The target was dynein light chain from Octopus: MAEPTEKKEAEQKAALPGYALVKYSDMVPEMKTETLELVIVACEKFVDNNELAARSIKEAMDKKFKGRWHVVVGEGFGFEITYELHKLLYLFFGGNLAILIWNM

The starting binder was a nanobody, numbered sequentially along its chain: QVQLQESGGGLVQAGDSLRLSCTTSGSTFSSYNFGWFRQAPGEEREFGASIGITGRTYYADSVKGRFTISRDNAKNTVYLQMNSLKAEDTAVYYCAARRAYVSPLDERFAYWGQGTQVTVSS

This is the structural model for those sequences.
Amino acid sequence: MAEPTEKKEAEQKAALPGYALVKYSDMVPEMKTETLELVIVACEKFVDNNELAARSIKEAMDKKFKGRWHVVVGEGFGFEITYELHKLLYLFFGGNLAILIWNM
Amino acid sequence: QVQLQESGGGLVQAGDSLRLSCTTSGSTFSSYNFGWFRQAPGEEREFGASIGITGRTYYADSVKGRFTISRDNAKNTVYLQMNSLKAEDTAVYYCAARRAYVSPLDERFAYWGQGTQVTVSS
């Protein structure tokens, strides 16, 4: 019985599109939801081009929300930043792609 | 919660077309990814097609070019258009849904419908 659980998890990962897993965010709910949708659009549009994905997200954030936004898209990075309160989102998309978005 | 109900299954002849529908309850339809899976008797459930919140689609090789998945957010409905059906397409077809994004405390599991039988005679 324990073995079917592992098999089902692998099947579920292969079966549905990649999803965003939020690791940290202090954004208010509406901003968080809108930002996540922008991230998903960019990452699905610019598969295998992290620079264009990051640029797309930044341009959309700067247009939609006031301020100066910053975006990192990549794998295997650590970070330590100062950011404006309520303006941070850190997530993984598709299991291994990390996206860090903040305002300062 | 998301509840899923499939419809449109039935008995058809090889070469025919059939369209399955999956209707959901809830105002959060647009934040979910959806998929169609199928299970023949005595076999494991297998992936058929999926569609994300952006409209991007994915297909198993066995159905690529014959099946088309689509979604209508206004009707809270996902469709599977199945063309050029073959006897090997005979199975129970399941609709599945999972959130396109989750926070650490959110549920991460998929929701499944009850299934609709598709039978293709030679």

All structures and binding outcomes described here were computed, and none was measured.

## Candidate 1

With aspartate in place of the binder's Gly52, leucine in place of Arg98 and tryptophan in place of Tyr101, predicted affinity decreased. In the parent, the best design so far, CDR3 residue Arg98 lay against target Leu16 and Tyr19, and Tyr101 against target Ala20, Leu36 and Ile40. The candidate could not be placed reliably, so the cause remained unclear.

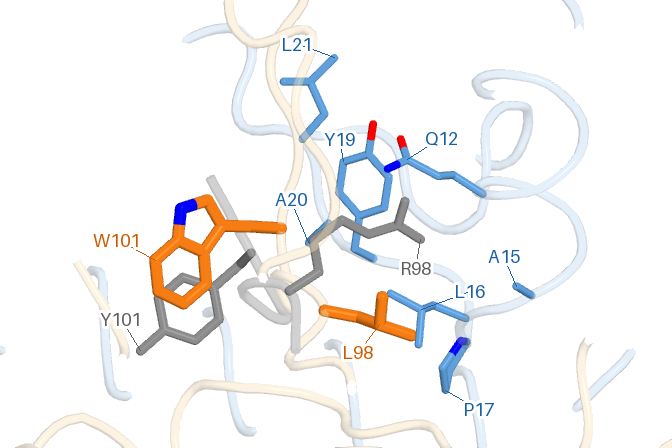
Tryptophan 101 and leucine 98 overlaid on the parent's pose near target Leu16, Tyr19 and Ala20, with old side chains gray, new ones orange and target residues blue. Dashes in these pictures mark polar contacts in a single prediction; the discussion ignores those that don't recur across predictions.

## Candidate 2

With glycine in place of Leu105 in CDR3, the nanobody was predicted to be a superior binder, and it became the parent. Neither residue held a steady contact. Glycine may have let the loop settle differently: binder Pro104 gained target Leu21 and Glu107 gained target Tyr19, although packing on target Leu16 diminished.

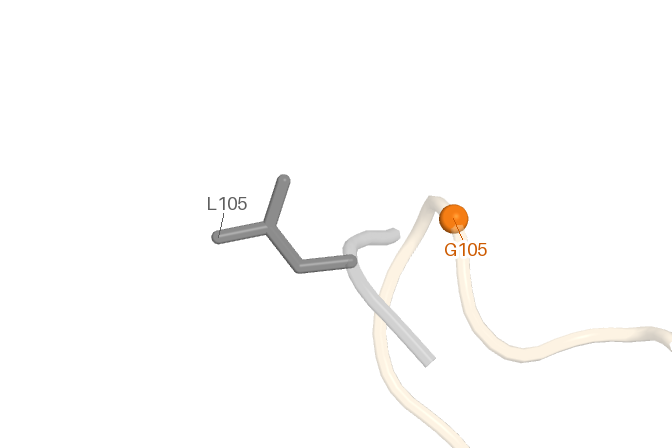
Glycine in place of Leu105, with no target residue close enough to draw.

## Candidate 3

Serine was put in place of Asn33 in CDR1, and modelled affinity fell relative to the parent. Asparagine had rested on Pro17 in a target loop. Serine may have been too short to support that loop, but no dependable pose emerged to confirm this.

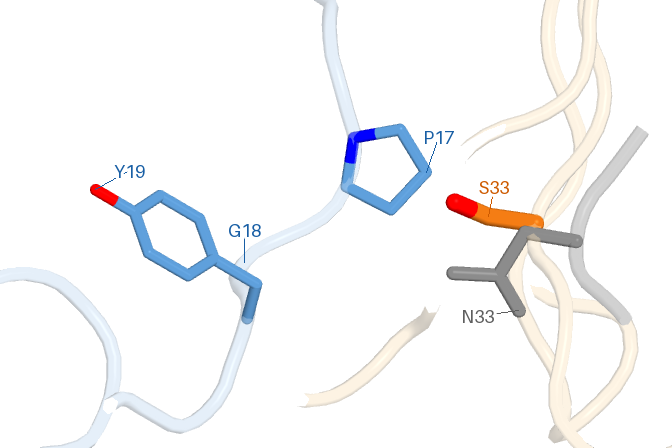
Serine in place of Asn33 near target Pro17, Gly18 and Tyr19.

## Candidate 4

The binder received serine in place of Thr54 and tryptophan in place of Tyr101. The predicted outcome was a large improvement, and both were carried forward. Tyr101 had touched target Ala20 and Leu36; in a shifted pose, tryptophan also reached Val22, Thr33, Glu37 and Ile40, its broad ring spanning strand and helix. In CDR2, Ser54 kept threonine's contacts with target Val41 and Glu44 and added a backbone hydrogen bond to Glu44. Either swap could have contributed.

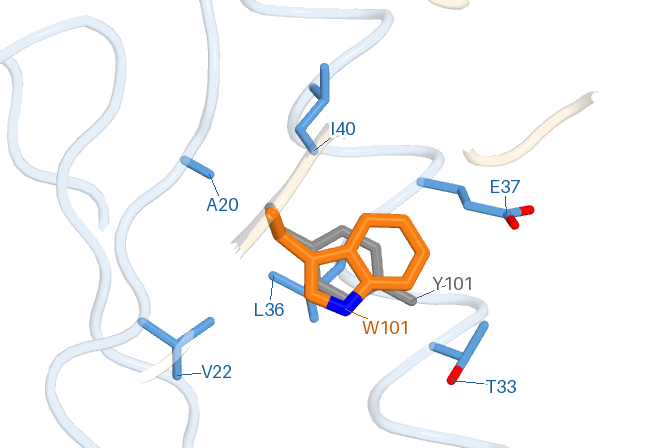
Tryptophan in place of Tyr101 among target Val22, Leu36 and Ile40, with the old binder overlaid on the new pose.

## Candidate 5

With tyrosine in place of both Ala100 and Val102, and arginine in place of Ala110, computed recognition of the target was much poorer. Binder residues 100 and 102 had formed backbone hydrogen bonds with the target strand at Ala20 and Val22. Bulky rings may have obstructed this pairing, though the model found no convincing pose.

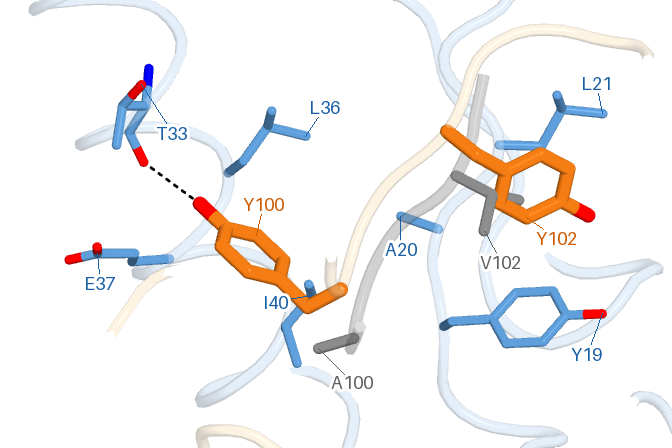
Tyrosines in place of Ala100 and Val102 near target Tyr19, Ala20 and Leu21.

## Candidate 6

Following histidine in place of Arg98 and leucine in place of Arg108, predicted affinity increased, giving a new parent. His98 preserved the packing on target Tyr19, and Leu108 joined it, whereas Arg108 had made no lasting contact. Leucine's nonpolar surface plausibly suited the aromatic ring. The pose also moved, and binder Asn33 hydrogen-bonded to the backbone of target Gly18.

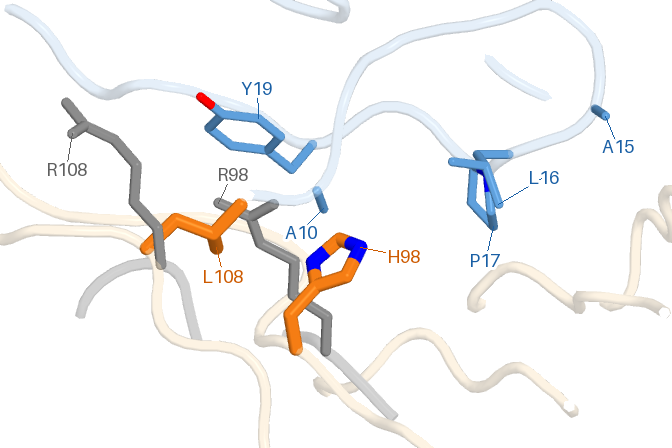
Histidine 98 and leucine 108 near target Leu16 and Tyr19.

## Candidate 7

Threonine in place of Ser54, arginine in place of His98 and tyrosine in place of Trp101 made an inferior binder in the model. Thr54 lost the hydrogen bonds to target Glu44, and Tyr101 fell short of target Ile40. Arg98 gained contacts with target Leu16 and Pro17, which apparently did not offset the losses along the helix.

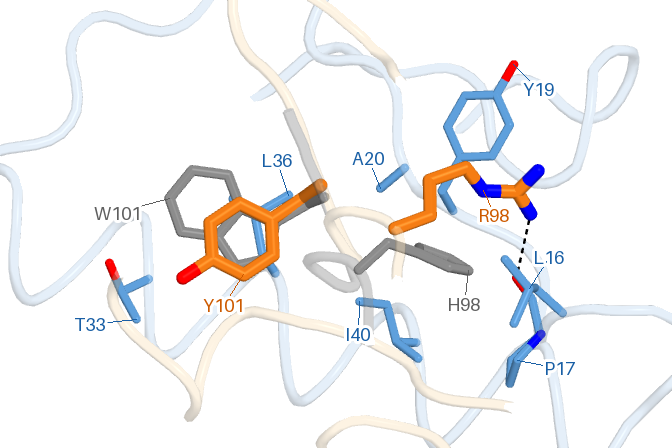
Tyrosine 101 and arginine 98 near target Leu16, Tyr19, Leu36 and Ile40.

## Candidate 8

Leucine was put in place of Trp101 and methionine in place of Val102; predicted affinity dropped far below the parent's. Met102 reproduced valine's packing and backbone bonds, but Leu101 retained only target Leu36, giving up Ala20 and Ile40. This suggested that position 101 needed size as well as hydrophobicity.

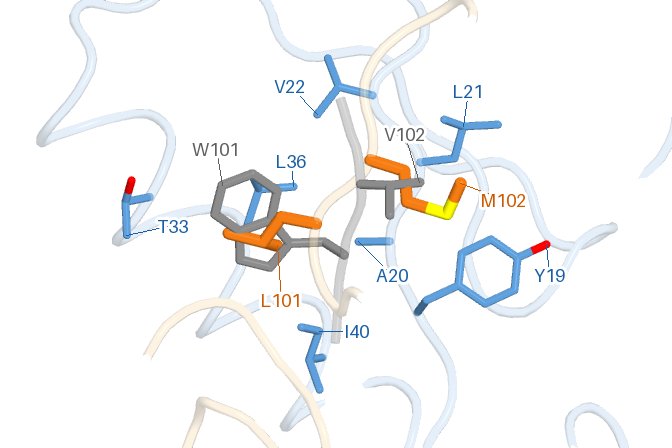
Leucine 101 and methionine 102 near target Ala20, Leu21, Leu36 and Ile40.

## Candidate 9

The binder received histidine in place of Leu108 and alanine in place of Phe109. The computed outcome was a decline. His108 still lay against target Tyr19 and even added a hydrogen bond, while binder Pro104 lost target Lys23. Phe109 had no stable target contact but may have supported CDR3; the contacts alone did not settle the cause.

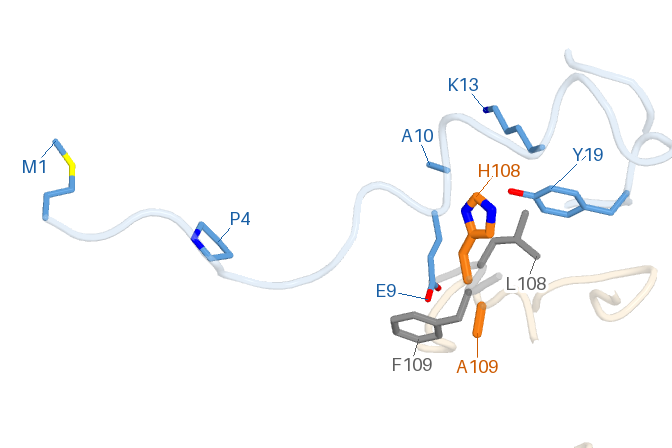
Histidine 108 and alanine 109 near target Ala10, Lys13 and Tyr19.

## Candidate 10

With leucine in place of Ser31, threonine in place of Ser54 and valine in place of Tyr111, predicted recognition was poorer. In CDR1, Leu31 traded a hydrogen bond to target Glu37 for packing on Thr33 and Glu37. Thr54 kept a hydrogen bond to target Glu44 but lost the backbone one. Both losses suggested that these acidic helix residues favored polar partners.

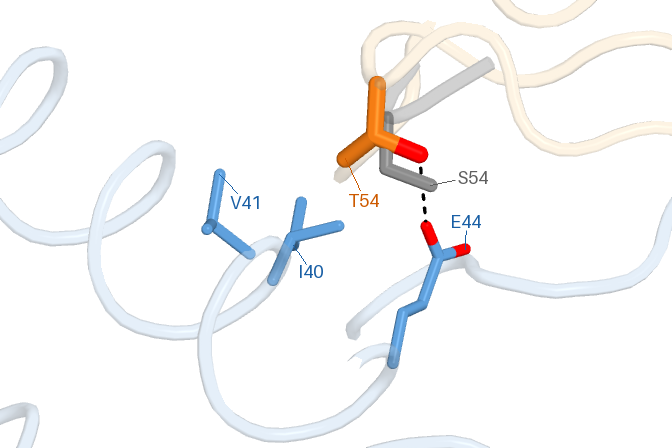
Threonine in place of Ser54 beside target Ile40, Val41 and Glu44.

## Candidate 11

Following lysine in place of Gly52, histidine in place of Ser103 and glutamate in place of Tyr111, modelled affinity decreased sharply. Yet Lys52 formed a salt bridge with target Glu44, which glycine had only grazed, and His103 hydrogen-bonded to target Lys32. The new contacts did not explain the decline, although a long side chain at 52 may have strained CDR2.

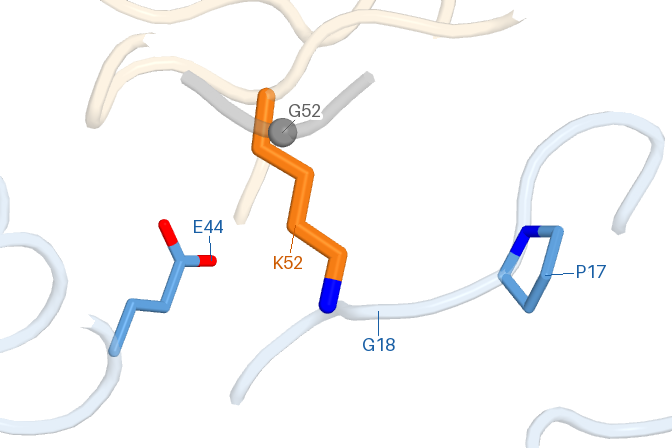
Lysine in place of Gly52 near target Pro17, Gly18 and Glu44.

## Candidate 12

Arginine in place of Ser31, leucine in place of Asn33 and threonine in place of Glu107 gave a predicted superior binder, which became the parent. Arg31 turned a hydrogen bond with target Glu37 into a salt bridge. As the pose shifted, Leu33 exchanged asparagine's contacts at target Pro17 and Gly18 for packing on Leu16 and Tyr19. Position 107 held no steady contact before or after. Both charge pairing and hydrophobic packing may have helped.

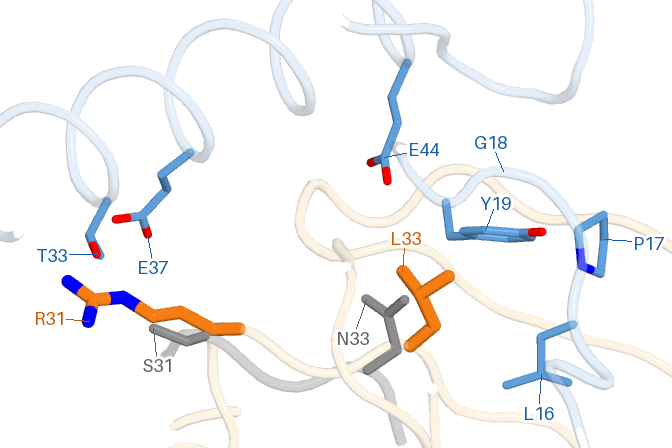
Arginine 31 and leucine 33 near target Leu16, Tyr19 and Glu37.

## Candidate 13

Tryptophan was put in place of Phe34, serine in place of Ile53 and glycine in place of Ala100; computed affinity fell far below the parent's. Gly100 kept the backbone bond to target Ala20. Ile53, however, had covered target Ile40 and Val41 and made a backbone hydrogen bond to Glu44, and serine scarcely reached these residues. Uncovering that nonpolar helix surface was a likely cost.

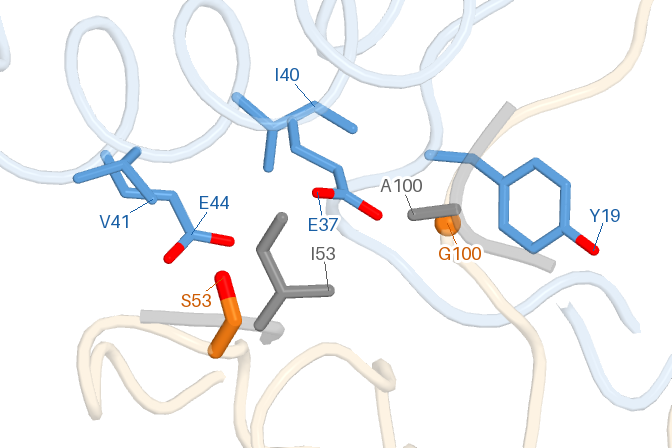
Serine 53 and glycine 100 near target Tyr19, Ile40, Val41 and Glu44.

## Candidate 14

The binder received leucine in place of Phe109, and predicted binding was essentially unchanged, so the parent was kept. Phenylalanine had only brushed target Ala10, Glu11 and Gln12, while leucine rested against Glu11. This peripheral position appeared to accept either hydrophobic residue.

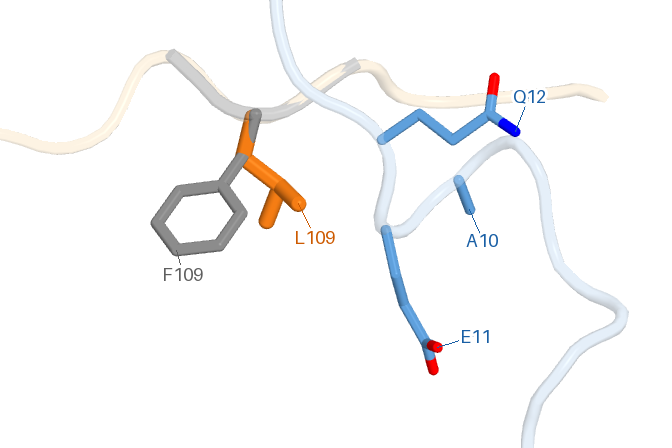
Leucine in place of Phe109 near target Ala10, Glu11 and Gln12.

## Candidate 15

With serine in place of Arg31, tryptophan in place of His98 and glutamate in place of Val102, modelled recognition was much poorer. The salt bridge to target Glu37 disappeared. His98 had packed against target Ala14, Leu16 and Tyr19 and hydrogen-bonded to the backbone of Ala15 and Leu16; tryptophan kept only the Leu16 packing. Glu102 preserved the strand pairing but set a charge beside nonpolar target Leu21. Any of these could have hurt.

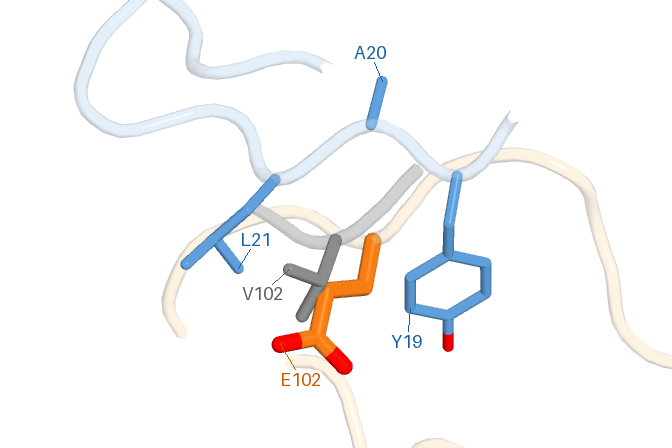
Glutamate in place of Val102 near target Tyr19, Ala20 and Leu21.

## Candidate 16

Following leucine in place of Gly35 and aspartate in place of Ser50, predicted affinity decreased greatly. Both original residues were small and lay at the edge of contact with target Leu16. Asp50 met target Pro17, but the pose moved and binder Leu33 lost target Leu16 and Tyr19. Added bulk or charge may have displaced the target loop.

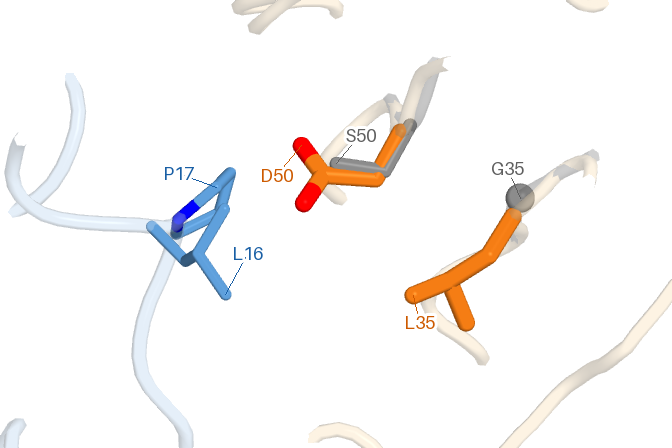
Aspartate 50 and leucine 35 near target Leu16 and Pro17, with the old binder overlaid on the new pose.

## Candidate 17

Histidine in place of Gly55 and valine in place of His98 gave a predicted inferior binder. Position 55 remained marginal to target Glu44. Val98 touched only target Leu16, and its side chain could not replace histidine's hydrogen bonds to the loop backbone, a plausible reason for the decline.

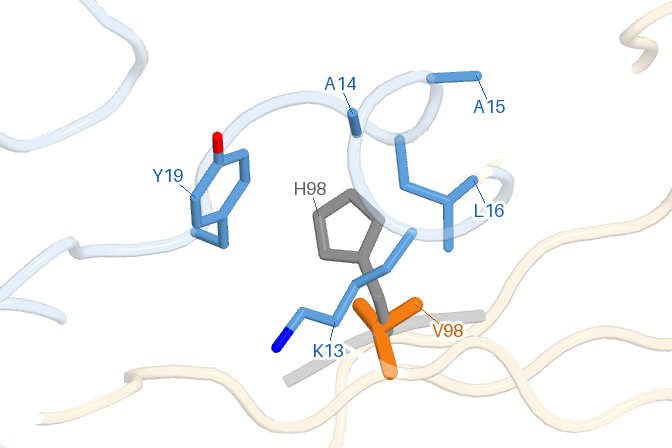
Valine in place of His98 near target Ala14, Ala15, Leu16 and Tyr19.

## What the predictions favored

Candidate 12 was the best design overall, with a confidently modelled interface and predicted binding far better than the starting nanobody's.

Its sequence was: QVQLQESGGGLVQAGDSLRLSCTTSGSTFSRYLFGWFRQAPGEEREFGASIGISGRTYYADSVKGRFTISRDNAKNTVYLQMNSLKAEDTAVYYCAAHRAWVSPGDTLFAYWGQGTQVTVSS

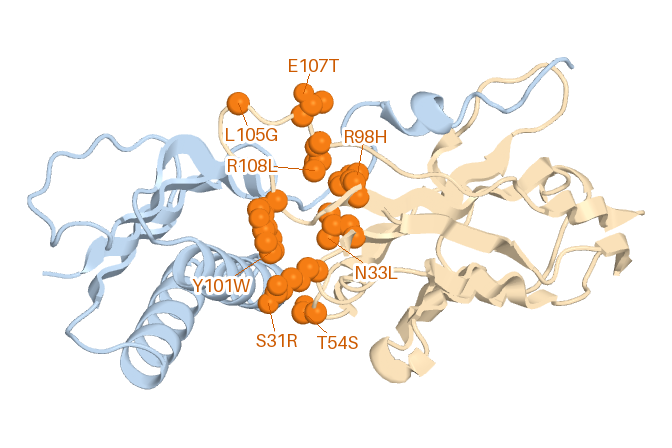
The final complex, with the target pale blue, the binder pale orange and side chains that differ from the start as orange spheres.

Along the target strand at Ala20 to Val22, the predictions favored backbone pairing through compact binder residues Ala100 and Val102, with the large ring of Trp101 reaching across to target Leu36 and Ile40. On the helical surface, they favored hydrophobic Ile53 over target Ile40 and Val41, small polar Ser54 at target Glu44, and positive Arg31 opposite target Glu37. The target loop from Ala14 to Tyr19 was best matched by nonpolar Leu33, framework Phe37 and Leu108, with His98 bonding to its backbone. Glycine at binder position 105 helped without a steady contact of its own.

The predictions disfavored serine at binder position 33. They also went against designs with smaller side chains at 53 or 101, bulk or charge at 35, 50, 52, 100 or 102, or a replacement for His98, although these swaps were made only in combinations and their separate costs remained uncertain.